User: The target is an MHC class I-like antigen recognition-like domain-containing protein from Clupeocephala.

Target sequence: MFHLLTCFLTPFSHVSLQINTLYTTFTLSKDVALPGIYEFTALGLLDDQEIDYYNSQEQVKVPKQDWMKEKLQPDYWDKGTQSRKSKEQWFKVNVDILMQRMGHNQTG

Starting binder sequence: MSRLIVILIEFPDGAVYLIIGRSRRRLAAARRRVVRAHRRDAPLRSEPGVPILRRRRGAPPRGFELVDPDRPVVIVFPPP

Computed backbone of the complex, before any changes:
Amino acid sequence: MFHLLTCFLTPFSHVSLQINTLYTTFTLSKDVALPGIYEFTALGLLDDQEIDYYNSQEQVKVPKQDWMKEKLQPDYWDKGTQSRKSKEQWFKVNVDILMQRMGHNQTG
Amino acid sequence: MSRLIVILIEFPDGAVYLIIGRSRRRLAAARRRVVRAHRRDAPLRSEPGVPILRRRRGAPPRGFELVDPDRPVVIVFPPP
Repeated sequence: MFHLLTCFLTPFSHVSLQINTLYTTFTLSKDVALPGIYEFTALGLLDDQEIDYYNSQEQVKVPKQDWMKEKLQPDYWDKGTQSRKSKEQWFKVNVDILMQRMGHNQTG
Repeated sequence: MSRLIVILIEFPDGAVYLIIGRSRRRLAAARRRVVRAHRRDAPLRSEPGVPILRRRRGAPPRGFELVDPDRPVVIVFPPP
């Protein structure tokens, strides 16, 4: 819907229908030494817009957009937090297995 | 020093991509390539030093080699 107005305001481009892409990116990095970089994060995205976030230090899933905060009930955030805690444990176990199969030992 | 970073990307259609490497900059670039390819329903193409491996969903992690320590490996778990 809103892209129709954008298309009318773009005089040198043809109209292109854009399908929004929803995805979650999970990151695990061992032995983090940089400020603001956590061992495990989960970031939900709708195209380029961050919508929710979890990190291993705070261990709570939080909204990144006001409409997410307003639209979703508190139990969504509680269940999301528990799901991300489980995912964090899964990653810690499975990344260790992966590294052993690569012939790498964890250093540092 | 082994600062191996693992990124997993889940899409609602069930596709999963696992990106493994040591460089945050190159991992971010690989993530962008994965998202762009998935959005366009296009095959993810290999680049030199960036192997692409395909795995079934639920399969246990398997060993692999980083051919270039600065370039990631991408593992594709296609949707069911």

Advisor: Every structure and binding outcome here is a prediction, with nothing measured.

User: What happens to binding with leucine in place of the binder's Ile9 and asparagine in place of Phe11?

Advisor: It is predicted to get much weaker. In the starting design, both first-strand residues lie against the target's Tyr23, and Phe11 also meets Thr21. The mutant has no reliable placement. Lost hydrophobic contact is a plausible cause, but this step cannot separate the mutations.

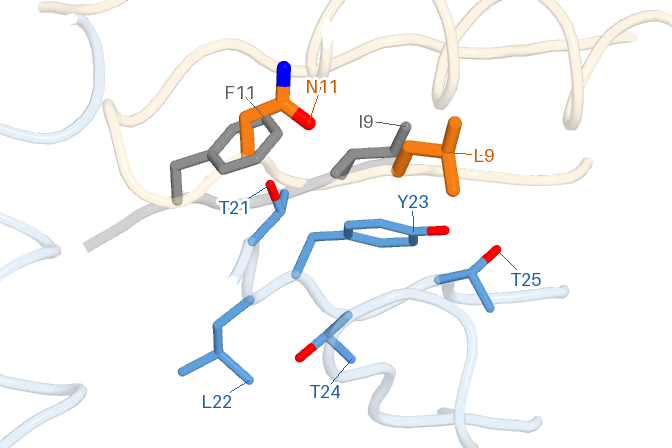
Leucine in place of Ile9 and asparagine in place of Phe11 near target residues Thr21 to Thr25, with old side chains gray, new ones orange and target residues blue. Throughout, dashed lines are the polar contacts of just the one model drawn; the text follows the consensus of the predictions, so the two can differ.

User: Which way does affinity shift with leucine in place of Ile5 and serine in place of Glu47?

Advisor: Downward, by prediction, and the docking becomes uncertain. Ile5, in the first strand, only grazes the target's Thr27, Leu28 and Ser29, while the loop residue Glu47 has no lasting target contact. Those contacts don't explain the loss.

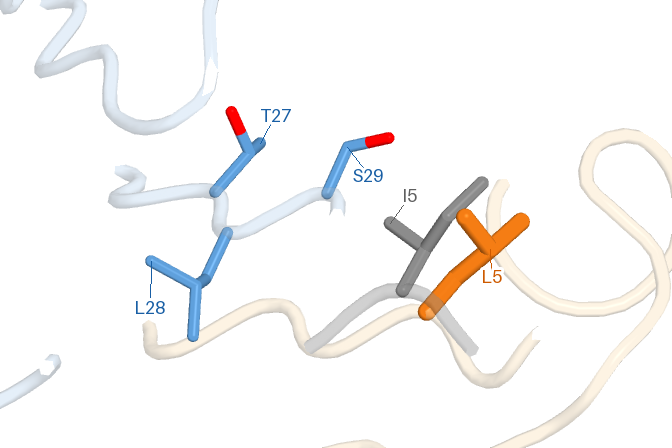
Leucine in place of Ile5, near the target's Thr27, Leu28 and Ser29.

User: How do glutamine in place of Ile7 and aspartate in place of Pro12 change affinity?

Advisor: They are expected to raise it, making this the incumbent. Ile7 hardly reaches the target's strand, whereas Gln7 rests on its Thr25 and hydrogen-bonds to Thr27. Asp12 keeps the loop against the target's Leu22 and adds a backbone hydrogen bond, plausibly because it has the amide hydrogen proline lacks. Either mutation could be responsible.

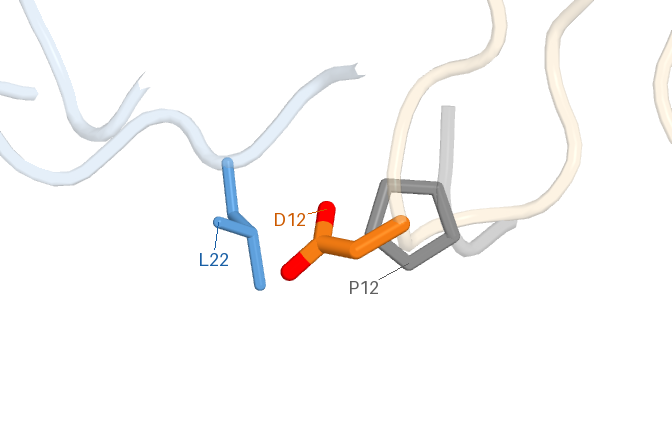
Aspartate in place of Pro12, beside the target's Leu22.

User: What happens with valine in place of Pro61?

Advisor: Predicted binding is roughly unchanged, so Pro61 stays. This loop residue makes a backbone hydrogen bond to the target's Arg101, while valine merely brushes Leu98. That bond seems dispensable.

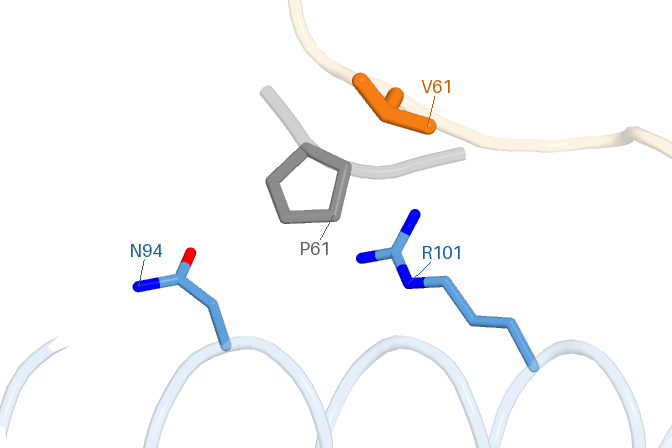
Valine in place of Pro61, with the target's Asn94 and Arg101.

User: Which way does valine in place of Ile9 move affinity?

Advisor: Neither way in the prediction, and Ile9 is kept. Valine still sits against the target's Tyr23, so a smaller branched side chain apparently suffices. A salt bridge from binder Arg39 to target Asp48 disappears without evident cost.

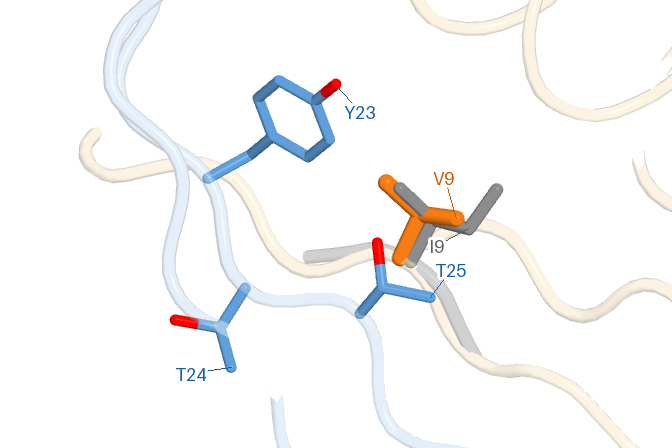
Valine in place of Ile9, beside the target's Tyr23, Thr24 and Thr25.

User: How does lysine in place of Arg3 change affinity?

Advisor: It is expected to leave it about level, so the incumbent stands. Arg3, in a loop, skims the target's Asp31, and lysine forms a salt bridge there. Meanwhile, binder Leu66 loses contact with target Met102, which may offset any benefit.

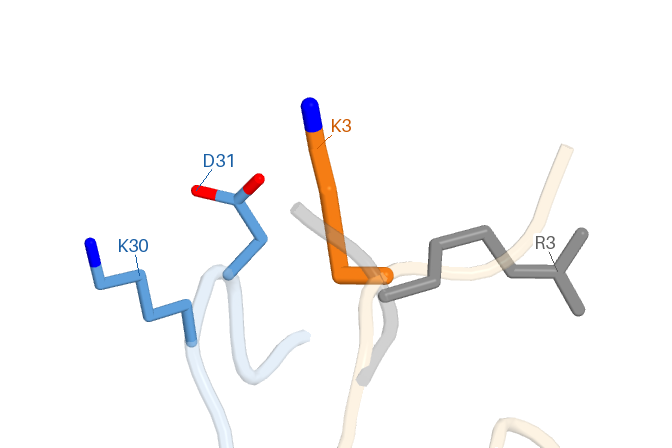
Lysine in place of Arg3, near the target's Lys30 and Asp31.

User: What if we go with glutamate in place of Gln7 and arginine in place of Glu10?

Advisor: Modelled binding stays much the same, and neither is adopted. Glu7 hydrogen-bonds to the target's Thr25 instead of Thr27. Arg10 trades a salt bridge with the target's Lys87 for like charges near Arg84 and Lys87, yet keeps the backbone bond to Thr24 and contact with Phe26. Those may matter more than charge, unless the mutations compensate for each other.

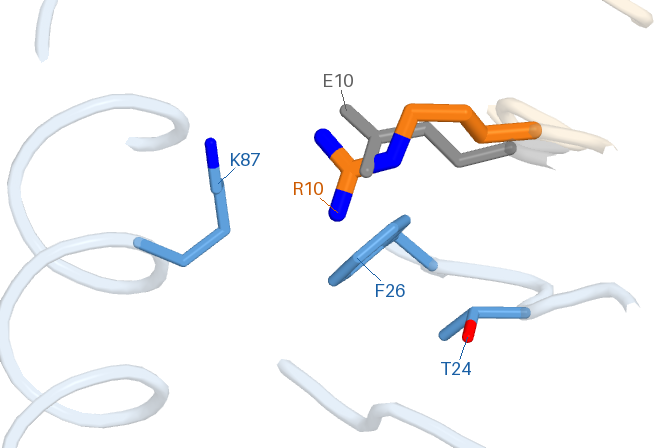
Arginine in place of Glu10, with the target's Thr24, Phe26 and Lys87.

User: Which direction does affinity take with glutamate in place of Asp12?

Advisor: Neither, as computed, so Asp12 remains. Both residues touch the target's Leu22 and pair with its backbone, an interaction that needs no particular side-chain length.

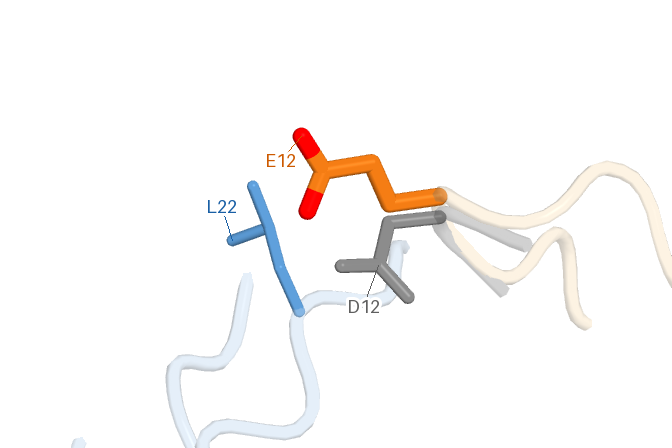
Glutamate in place of Asp12, beside the target's Leu22.

User: How does asparagine in place of Ile5 affect affinity?

Advisor: It is predicted to lower it, so Ile5 stays. Asparagine still grazes the target's Leu28 and Ser29, but binder Gln7 loses its hydrogen bond to Thr27. Isoleucine favors strands more than asparagine or leucine does, so it may help by holding this segment in shape.

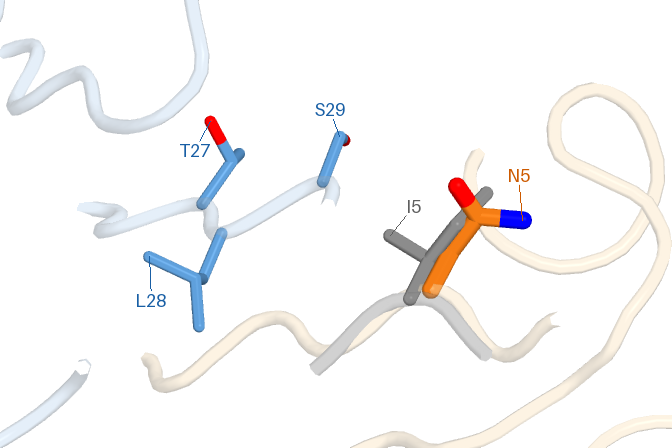
Asparagine in place of Ile5, near the target's Thr27, Leu28 and Ser29.

User: What happens to binding with asparagine in place of Arg22?

Advisor: It improves greatly in the prediction, giving a new incumbent. The loop's Arg22 only brushes the target's Gln106, and Asn22 has no persistent target contact. The binder shifts, however: its Leu4 gains a backbone hydrogen bond with target Lys30. Binder Leu4 and Phe64 leave Met102 and Leu98 respectively, and the Arg39 bridge to target Asp48 goes. Removing arginine may allow better seating, though the local contacts don't explain so large a gain.

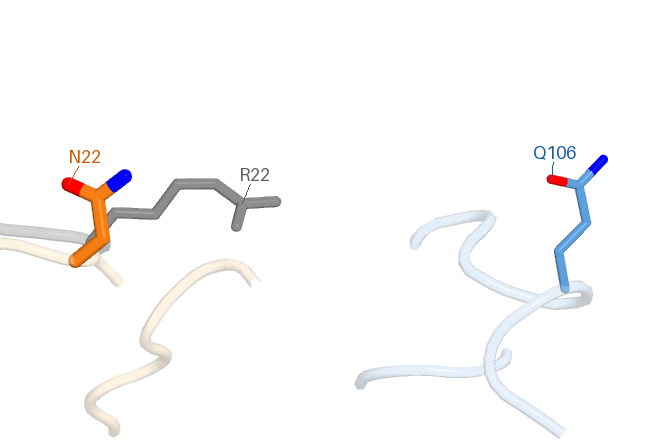
Asparagine in place of Arg22, with the target's Gln106.

User: Which way does affinity go with alanine in place of Asp12 and valine in place of Ile75?

Advisor: It is expected to hold steady, and neither carries forward. Ala12 preserves the contact and backbone bond with the target's Leu22. In the binder's fifth strand, the shorter Val75 loses isoleucine's contact with target Leu98 and Arg101, while binder Arg24 gains contact with target Ile37.

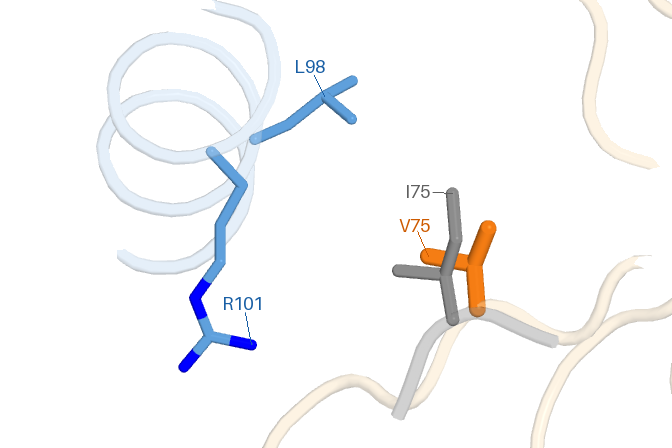
Valine in place of Ile75, near the target's Leu98 and Arg101.

User: How does asparagine in place of Phe11, alone, change affinity?

Advisor: It lowers predicted affinity sharply, so Phe11 stays. The ring lies against the target's Thr21 and Tyr23, and with asparagine no dependable binding position emerges. A small polar group presumably cannot cover that surface. This mutation could account for the first step's loss, leaving leucine at position 9 unresolved.

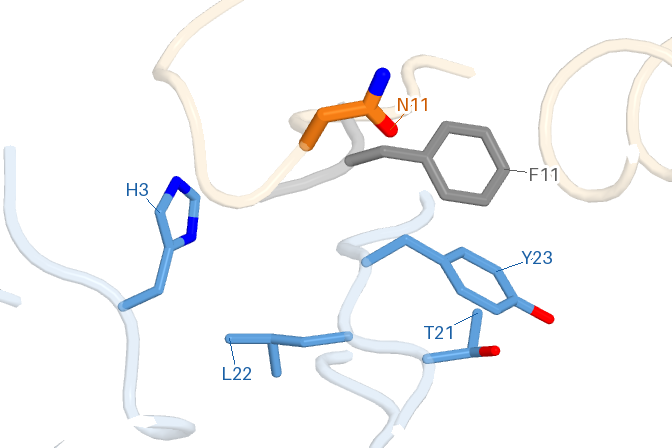
Asparagine in place of Phe11, with the target's His3, Thr21, Leu22 and Tyr23.

User: What happens with threonine in place of Val6?

Advisor: Very little, by prediction, and Val6 is retained. Threonine has a similar branched shape and keeps the backbone bond with the target's Leu28 and contacts with Phe91 and Leu98. Binder Leu4 loses its bond to Lys30 and Gln7 its packing against Thr27, while binder Leu18 and Arg24 reach the target's Leu98 and Ile37 respectively.

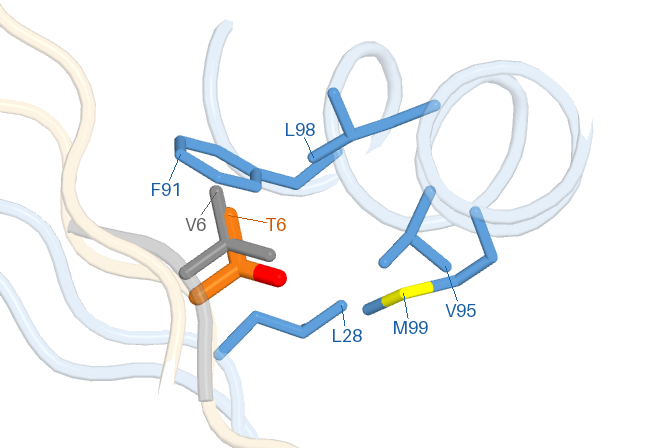
Threonine in place of Val6, among the target's Leu28, Phe91, Val95, Leu98 and Met99.

User: In which direction does leucine in place of Phe77 shift affinity?

Advisor: Upward, as modelled, and this becomes the incumbent. The loop's Phe77 touches Trp90, Asn94 and Leu98 on the target's helix, and leucine adds Ile97. Binder Pro78 and Pro79 gain backbone hydrogen bonds to Trp90, and Leu18 meets Leu98. The smaller hydrophobic side chain may let the tail settle closer.

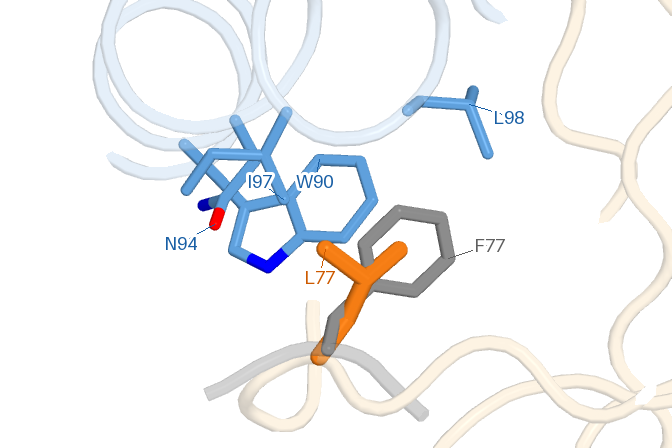
Leucine in place of Phe77, against the target's Trp90, Asn94, Ile97 and Leu98.

User: How do tyrosine in place of Asp12 and aspartate in place of Val76 change affinity?

Advisor: They are predicted to leave it about the same, so both are dropped. Tyr12 keeps the Leu22 interactions, reaches the target's Met1, Phe2 and Leu5, and hydrogen-bonds to Phe2's backbone. Fifth-strand Val76 skims the target's Arg101, where Asp76 makes a backbone hydrogen bond. Binder Ile20 gains target Met99 as Phe64 loses Trp90. The added contacts bring no apparent net benefit.

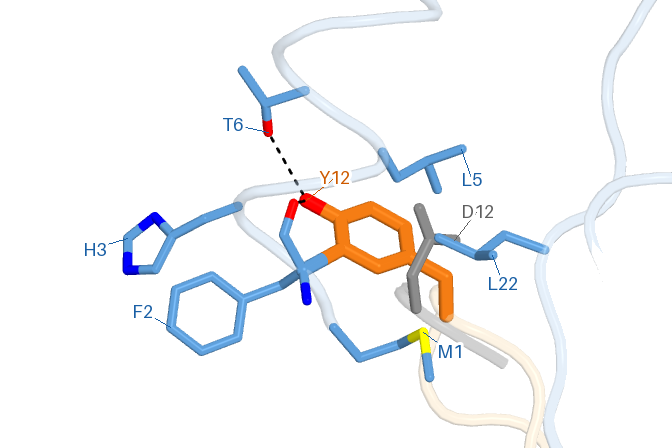
Tyrosine in place of Asp12, with the target's Met1, Phe2, His3, Leu5, Thr6 and Leu22.

User: What happens to binding with aspartate in place of Ile75?

Advisor: It is expected to weaken, so Ile75 stays. Isoleucine nestles against the target's Leu98, Arg101 and Met102, whereas aspartate only grazes Arg101. Binder Leu77 loses target Asn94 and Pro79 its bond to Trp90, although Ile20 gains Met99. Valine also lost contact here but was tolerated in an earlier paired step, so charge beside a hydrophobic patch may be the problem.

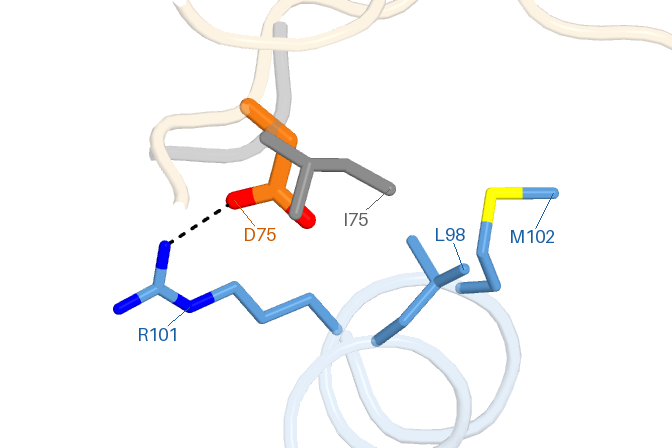
Aspartate in place of Ile75, near the target's Leu98, Arg101 and Met102.

User: Which design is best overall, and what does this target want?

Advisor: The best carries Gln7, Asp12, Asn22 and Leu77, and is predicted to bind far better than the start, with a confidently modelled interface.

Final sequence: MSRLIVQLIEFDDGAVYLIIGNSRRRLAAARRRVVRAHRRDAPLRSEPGVPILRRRRGAPPRGFELVDPDRPVVIVLPPP

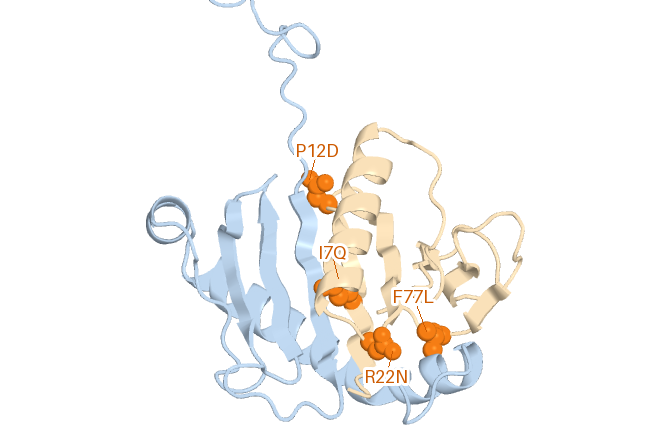
The whole final complex, with the target pale blue, the binder pale orange and side chains that differ from the start as orange spheres.

The predictions favor extending the target's sheet, with binder positions 4, 6, 8, 10 and 12 pairing with the backbones of its Lys30, Leu28, Phe26, Thr24 and Leu22. Along that binder strand, they favor isoleucine at 5, a small branched residue at 6, isoleucine or valine at 9, and phenylalanine at 11 against the target's Tyr23. Glutamine at 7 and a residue other than proline at 12 are favored as a pair, with the side chain at 12 mattering little.

The target's helix, around Trp90, Phe91, Leu98 and Met102, is met by hydrophobic binder residues, including Leu8, Leu18, Ile20, Ile75 and Leu77. Leucine is favored over phenylalanine at 77, and asparagine strongly over arginine at 22. The predictions argue against asparagine at 5 or 11 and aspartate at 75, and show no clear reward for extra contacts at the edges of the interface.